Interface chemistry of a nanobody designed against an Aquimarina DUF2141 protein

A glutamate set between nearby prolines marks the site on the target, a DUF2141 domain-containing protein from Aquimarina. Its loop lies alongside two strand tyrosines and a second loop rich in glycine and proline. The binder is a 113-residue nanobody. All structures and binding effects described here are computed, and none has been measured.

Target sequence: MKTLKFTAILLLMLCIKTGIAQESKHSLTVIVSNIESNQGTIQVGLYNSKGGFLNKIYQSISTKAKIGSVEVIFKNIPKGEYAISLYHDTDGNQKLNTFLSIPTEPYGISNNVKGRFGPPKWEDAKFSISDKTIVQSIKL

Starting nanobody: EVQLVESGGGVVQPGGSLRLSCVASRISSILPFVAWYRQTPGNQRDWLATISWKGDTNYADSVKGRFTVSRDNAKNTVYLQMNSLRPEDTALYYCRDLSRGYWGQGTLVTVSS

In silico complex, binder last:
Amino acid sequence: MKTLKFTAILLLMLCIKTGIAQESKHSLTVIVSNIESNQGTIQVGLYNSKGGFLNKIYQSISTKAKIGSVEVIFKNIPKGEYAISLYHDTDGNQKLNTFLSIPTEPYGISNNVKGRFGPPKWEDAKFSISDKTIVQSIKL
Amino acid sequence: EVQLVESGGGVVQPGGSLRLSCVASRISSILPFVAWYRQTPGNQRDWLATISWKGDTNYADSVKGRFTVSRDNAKNTVYLQMNSLRPEDTALYYCRDLSRGYWGQGTLVTVSS
Repeated sequence: MKTLKFTAILLLMLCIKTGIAQESKHSLTVIVSNIESNQGTIQVGLYNSKGGFLNKIYQSISTKAKIGSVEVIFKNIPKGEYAISLYHDTDGNQKLNTFLSIPTEPYGISNNVKGRFGPPKWEDAKFSISDKTIVQSIKL
Repeated sequence: EVQLVESGGGVVQPGGSLRLSCVASRISSILPFVAWYRQTPGNQRDWLATISWKGDTNYADSVKGRFTVSRDNAKNTVYLQMNSLRPEDTALYYCRDLSRGYWGQGTLVTVSS
């Protein structure tokens, strides 16, 4: 009786630890704001290395554009360093923005990098995914 | 798949001018954020200028005051106006879509007498 209960508790604790060790992957939520048109899609690119930044995409998500904001979730992302580059693909319907006002850019970079000193750099755009779900809020 | 196409390269004398153009291969594709680079043999591509959709620009010190980047969003085209050209400006010139990471194939500029 005691030996069987002890064995069952030990096996249960082992299963718990094994399961925890297998969940080293996380979710990344990307909130894209200042969207001015329902036209087209928001194209979100996720990069996982300095050498790959803006050269070799790791994962991508496309979602329908919605005035205001949209949210996309990258699931099962390993711990590491990442960067995001995204854009609003309006399917060429840019006439209104050209003639009246263009208060926003149709692109965004993680950490809201604006390229003040040239092309976006990995060092400015990178963020870490470590122990918790990470949210990146990117304003067009 | 979207590709970028540069044009306007050629041979010019020192002190001359050229205007390069960059277009997307698909007519409906926008160019949200574009950079110009150049490359000489045996070297990495050097950044020259950026332009945002709204027309915000930035320049490398080596070309500031001589080169002007501009865009015509109705034509989905980005330009590089190069003035006061020097022999050291001889290079293969590329445009790049910084939002998606696409490169063009390049257009050759040769500055020689």

Residues are numbered sequentially along each chain, without an antibody numbering scheme. In the starting model, the binder's CDR2 loop hydrogen-bonds to that glutamate, Glu105. CDR1 lies against target Pro106 and Tyr107, while CDR3 reaches target Tyr87 and Asn55. Each candidate is made from, and compared with, the best design so far, called the parent.

(1) The binder bearing S28R, P32G and T50I is predicted to stick to the target far less well than the parent. In the parent's CDR1, Ser28 shares a main-chain hydrogen bond with target Gly92, and Pro32 rests against target Pro106 and Tyr107. In CDR2, Thr50 meets target Gly118 and Pro119. The candidate cannot be placed reliably on the target. Glycine may loosen CDR1, or the larger side chains may crowd the interface, but these effects cannot be separated.

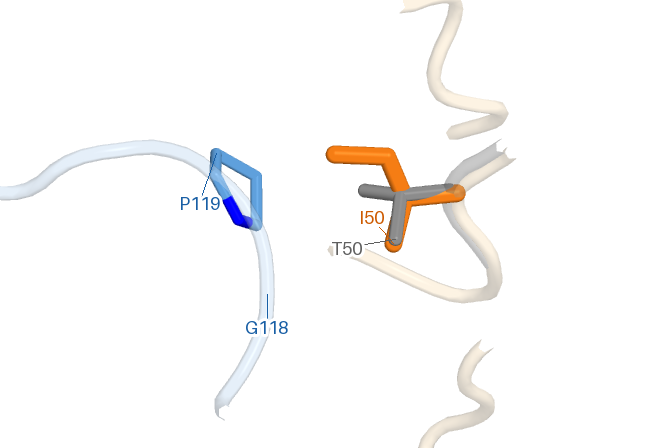
T50I is overlaid on the parent's pose, with the old side chain gray, the new one orange, and target Gly118 and Pro119 blue. Throughout, dashed lines are the polar contacts of just the one model drawn; the text follows the consensus of the predictions, so the two can differ.

(2) In terms of predicted binding, the combination of F33W, S52R and S99N is a large step backward. The parent's Phe33 contacts target Tyr107 and Pro120, its Ser52 hydrogen-bonds to target Glu105, and its Ser99 lies against target Tyr87. No dependable complex emerges after the changes. Arginine could in principle pair with the glutamate, but every replacement adds bulk, which suggests that space is limited at one or more of these positions.

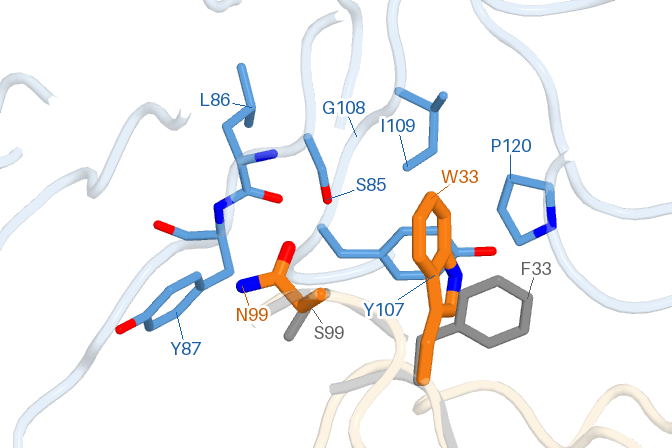
F33W and S99N are overlaid on the parent's pose near target Ser85, Tyr87, Tyr107 and Pro120.

(3) The variant with S52N, K54S and N58W, all in CDR2, loses much of its predicted affinity. In the parent, Ser52 and the backbone of Lys54 hydrogen-bond to target Glu105, and the lysine lies along target Pro103 and Thr104. Binder Asn58 bonds to the backbone of target Arg116. The candidate has no well-defined placement, perhaps because this polar network is disturbed, though no single change can be blamed.

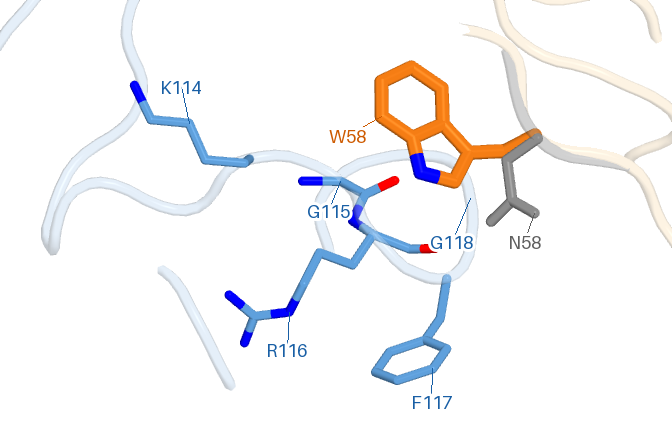
N58W is overlaid on the parent's pose beside the target loop from Lys114 to Gly118.

(4) With S99F alone, the binder is expected to hold the target far more weakly than the parent does. Ser99, in CDR3, bonds through its backbone to target Ser85 and sits against target Tyr87. Phenylalanine might seem a natural partner for a tyrosine, yet it yields no credible bound arrangement. The ring is probably too large for a position where the main chain approaches the target so closely.

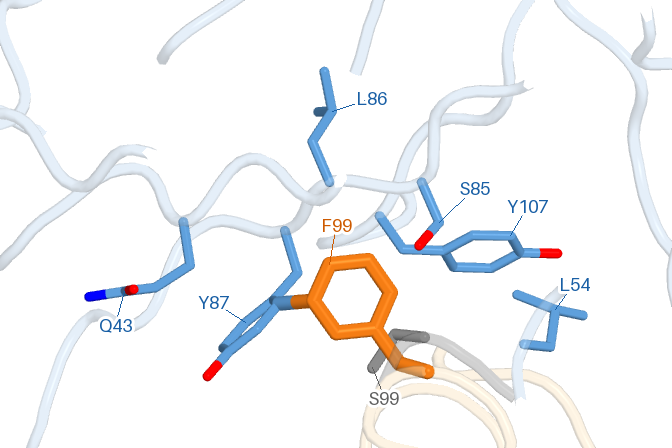
S99F is shown among target Gln43, Leu54, Ser85, Tyr87 and Tyr107.

(5) In modelled binding, S99A is an improvement over the parent. Alanine preserves the backbone bond to target Ser85 and the contact with target Tyr87, and it also touches target Tyr107. Elsewhere, binder Trp53 loses contact with target Gln94. A small nonpolar side chain plausibly sits well between the aromatic rings. This candidate becomes the parent.

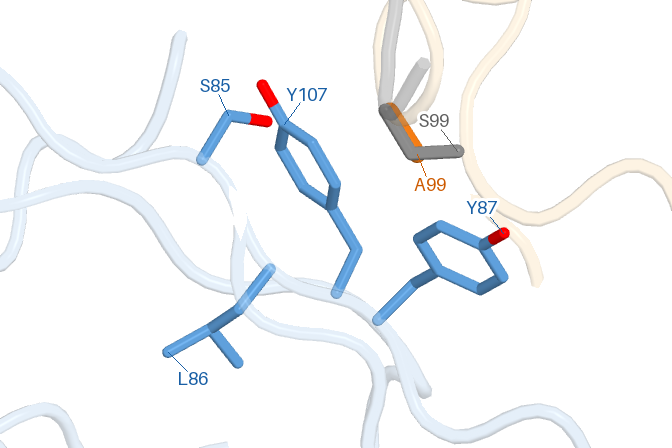
S99A is shown with target Ser85, Leu86, Tyr87 and Tyr107.

(6) The variant carrying S28T, S29T and S52T gains predicted affinity. In CDR1, Ser28 of the current parent only grazes target Asp91 and Gln94, whereas Thr28 hydrogen-bonds to the former, rests on the latter and bonds through its backbone to target Asn97. Binder position 29 remains peripheral. In CDR2, Thr52 keeps the bond to target Glu105 and adds contact with target Gly115.

Beyond the changed positions, binder Arg26 forms a salt bridge with target Asp91, binder Asp56 meets target Arg116, and binder Asn58 shifts its bond from the backbone of target Arg116 to that of Phe117. Threonine retains serine's hydroxyl while adding a methyl group, which may tighten the fit, but the gain belongs to the set. All three changes are carried forward.

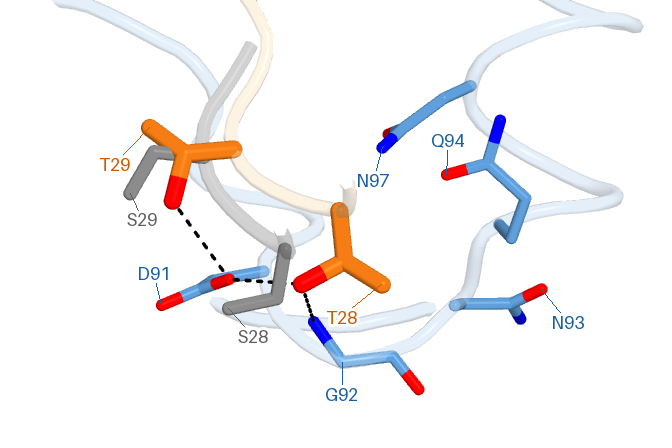
S28T and S29T are shown beside target Asp91, Gly92, Asn93, Gln94 and Asn97.

(7) The binder bearing R26D, I30L and L98S is predicted to adhere far less well than the parent. It adopts a different pose, in which Asp26 has no stable partner to replace the salt bridge with target Asp91. Binder residue 30 moves from target Asn97 and Pro106 to Phe99, and binder residue 98 trades contact with target Pro119 for a hydrogen bond to target Glu36. Both charge reversal near an aspartate and lost nonpolar contact could contribute.

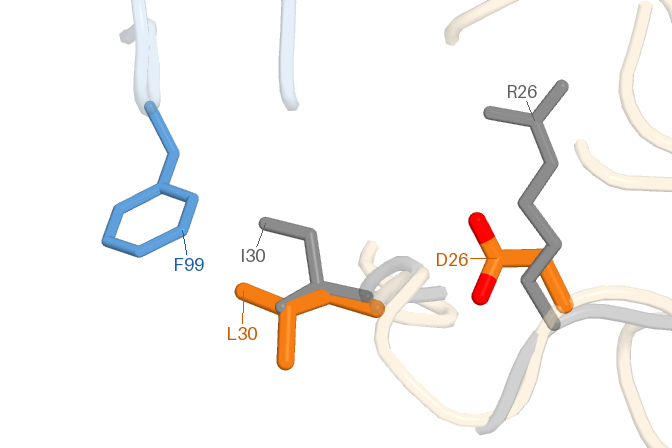
I30L and R26D are shown with target Phe99, the parent being overlaid on the candidate's pose.

(8) For computed binding, N58L is a major setback. The parent's Asn58 hydrogen-bonds to the backbone of target Phe117 and lies against that residue and Gly118. With leucine, no reliable complex is found. Because leucine is of broadly similar size but lacks the amide, the result suggests that polarity matters at this CDR2 position.

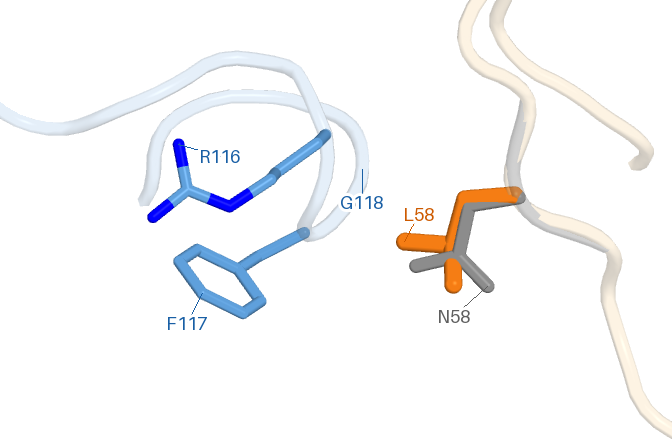
N58L is overlaid on the parent's pose beside target Arg116, Phe117 and Gly118.

(9) The T50K variant suffers a large loss of predicted affinity. Binder Thr50 fits against target Gly118 and Pro119, and the lysine variant finds no convincing position. A glycine-proline surface offers no countercharge, so a long, charged side chain is probably hard to bury there.

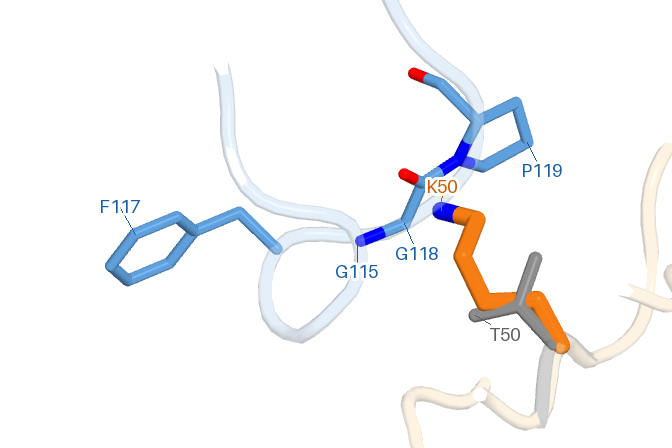
T50K is overlaid on the parent's pose near target Gly115, Phe117, Gly118 and Pro119.

(10) With T28P, T57V and R96D, the binder is expected to stick far more poorly than the parent, and its placement is uncertain. Proline lacks both the hydroxyl and the backbone NH of Thr28, which bonds to target Asp91 and Asn97. Aspartate is shorter than CDR3's Arg96 and cannot donate hydrogen bonds as the arginine does to target Asn55 and the Leu54 backbone. Binder Thr57 only brushes target Arg116, making the other changes likelier causes, although neither is isolated.

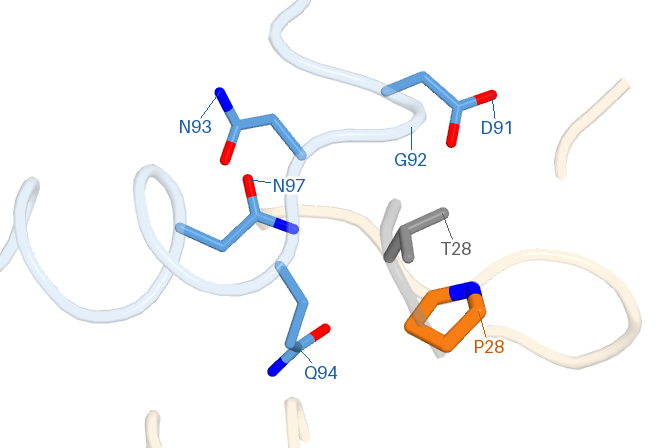
T28P is overlaid on the parent's pose near target Asp91, Gln94 and Asn97.

(11) In terms of predicted binding, T29F, L98G and R100W together fall far behind the parent. Thr29 of CDR1 scarcely reaches the target, while in CDR3 Leu98 covers target Pro119 and Arg100 lies on target Tyr87. The candidate gives no trustworthy structure of the complex. Glycine removes a nonpolar side chain and the new aromatic rings may not fit, but their separate effects are unknown.

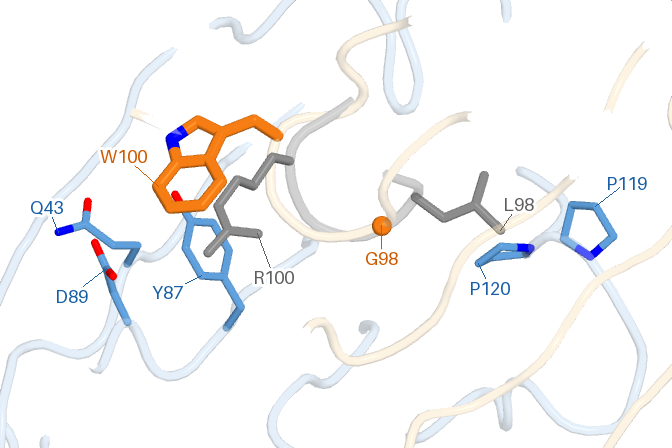
R100W and L98G are overlaid on the parent's pose near target Tyr87, Asp89, Pro119 and Pro120.

(12) The N58R variant loses a great deal of modelled affinity. The binder shifts to another pose, taking residue 58 away from target Phe117 and Gly118. The arginine instead contacts target Ile102 and bonds to its backbone, close to the like charge of target Lys95. Taken with N58L, this implies that the position needs compactness as well as polarity.

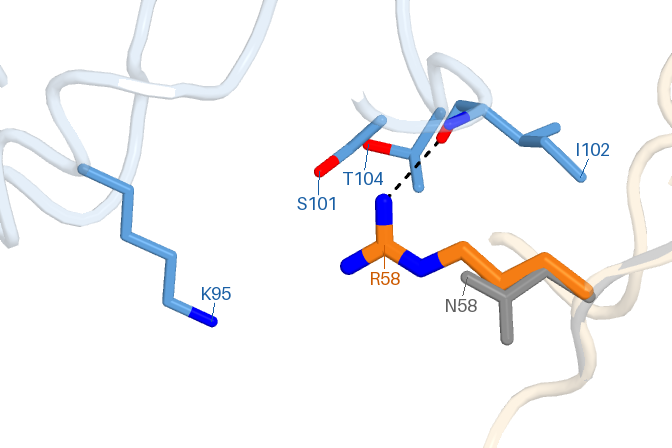
N58R is shown near target Lys95, Ser101, Ile102 and Thr104, with the parent overlaid on the candidate's pose.

(13) The binder bearing the reversion A99S is predicted to stick about as well as the parent. Serine still touches target Tyr87 but lacks the backbone bond to target Ser85. Meanwhile, binder Ile30 and Trp53 gain contact with target Phe99, and binder Thr52 settles against target Glu105, perhaps in compensation. Alanine's earlier advantage thus seems to depend on context, with small size the consistent requirement. The parent keeps Ala99.

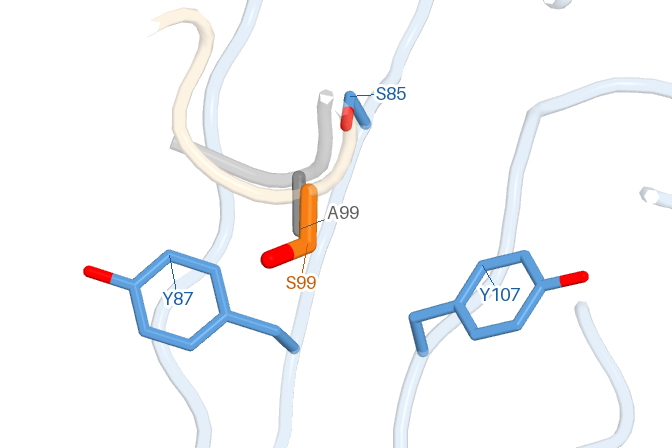
A99S is shown with target Ser85, Tyr87 and Tyr107.

(14) In computed binding, I27H is an advance on the parent. This CDR1 residue hardly meets the target in either form: isoleucine skims target Gln94 and Asn97, and histidine skims target Leu96. Its own contacts therefore do not explain the gain. Elsewhere, binder Thr28 leaves target Gln94 and bonds through its backbone to target Thr90, binder Thr52 fits against target Glu105, and binder Trp53 bonds to the backbone of target Phe99. The benefit may come indirectly, from the way the loops settle. The change is kept.

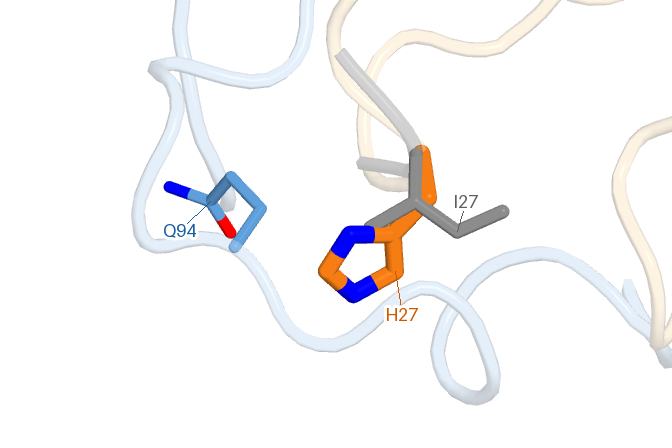
I27H is shown beside target Gln94.

(15) The P32I variant loses predicted affinity sharply. Binder Pro32 nestles against target Pro106 and Tyr107, and with isoleucine no secure placement remains. Nonpolar character alone appears insufficient, and proline's compact ring may both fit this surface and hold CDR1 in shape. The parent is retained.

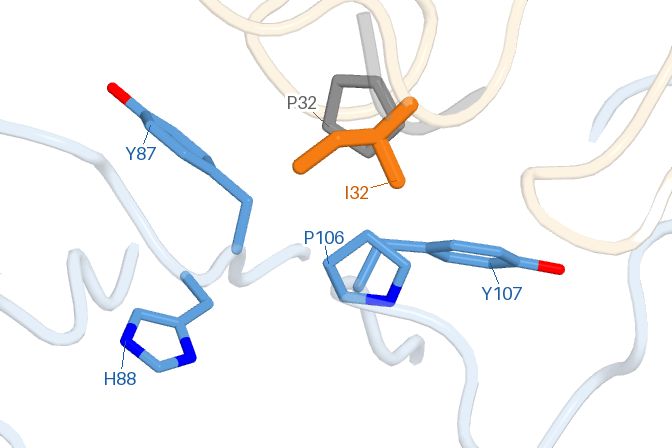
P32I is overlaid on the parent's pose near target Tyr87, His88, Pro106 and Tyr107.

The best design overall is candidate 14, which carries I27H, S28T, S29T, S52T and S99A. It is predicted to bind far better than the starting nanobody, and its interface is modelled with confidence.

Final nanobody: EVQLVESGGGVVQPGGSLRLSCVASRHTTILPFVAWYRQTPGNQRDWLATITWKGDTNYADSVKGRFTVSRDNAKNTVYLQMNSLRPEDTALYYCRDLARGYWGQGTLVTVSS

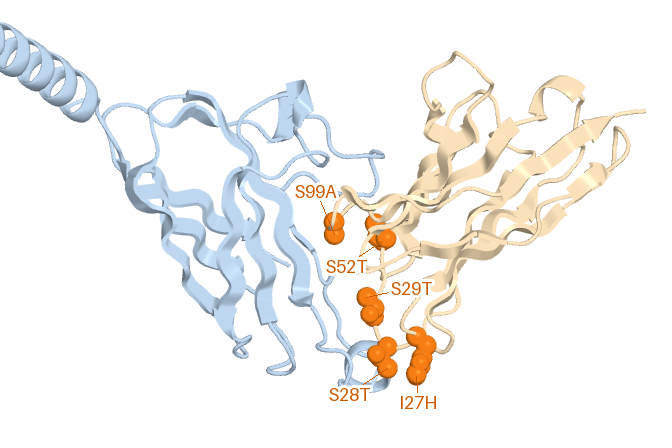
The final complex is shown with the target pale blue, the binder pale orange and the side chains that differ from the start as orange spheres.

Against this target, the predictions favor compact side chains where the chains approach closely and hydrogen-bonding groups along the target's loops. Target Glu105 is held by a small hydroxyl-bearing residue at binder position 52 and by the backbones of binder Trp53 and Lys54. The nonpolar surface of target Phe99, Pro106 and Tyr107 is covered by binder Ile30, Pro32, Phe33 and Trp53, while binder Trp47, Thr50 and Leu98 gather around target Pro119. In CDR3, Arg96 bonds to target Leu54 and Asn55, and Arg100 lies on target Tyr87 and forms a salt bridge with target Asp89.

Single changes give the firmest guidance, favoring histidine at binder position 27, proline at 32, threonine at 50, asparagine at 58, and alanine or serine at 99. Asn58 is not among the final model's main contacts, so its structural role is less certain. Threonines at binder positions 28, 29 and 52 are favored as a group. The predictions argue against a bulky ring at 99, a long charged side chain at 50, isoleucine at 32, and leucine or arginine at 58. More tentatively, since the evidence comes from combined changes, they also disfavor making binder Arg26 or Arg96 acidic, or shrinking binder Leu98.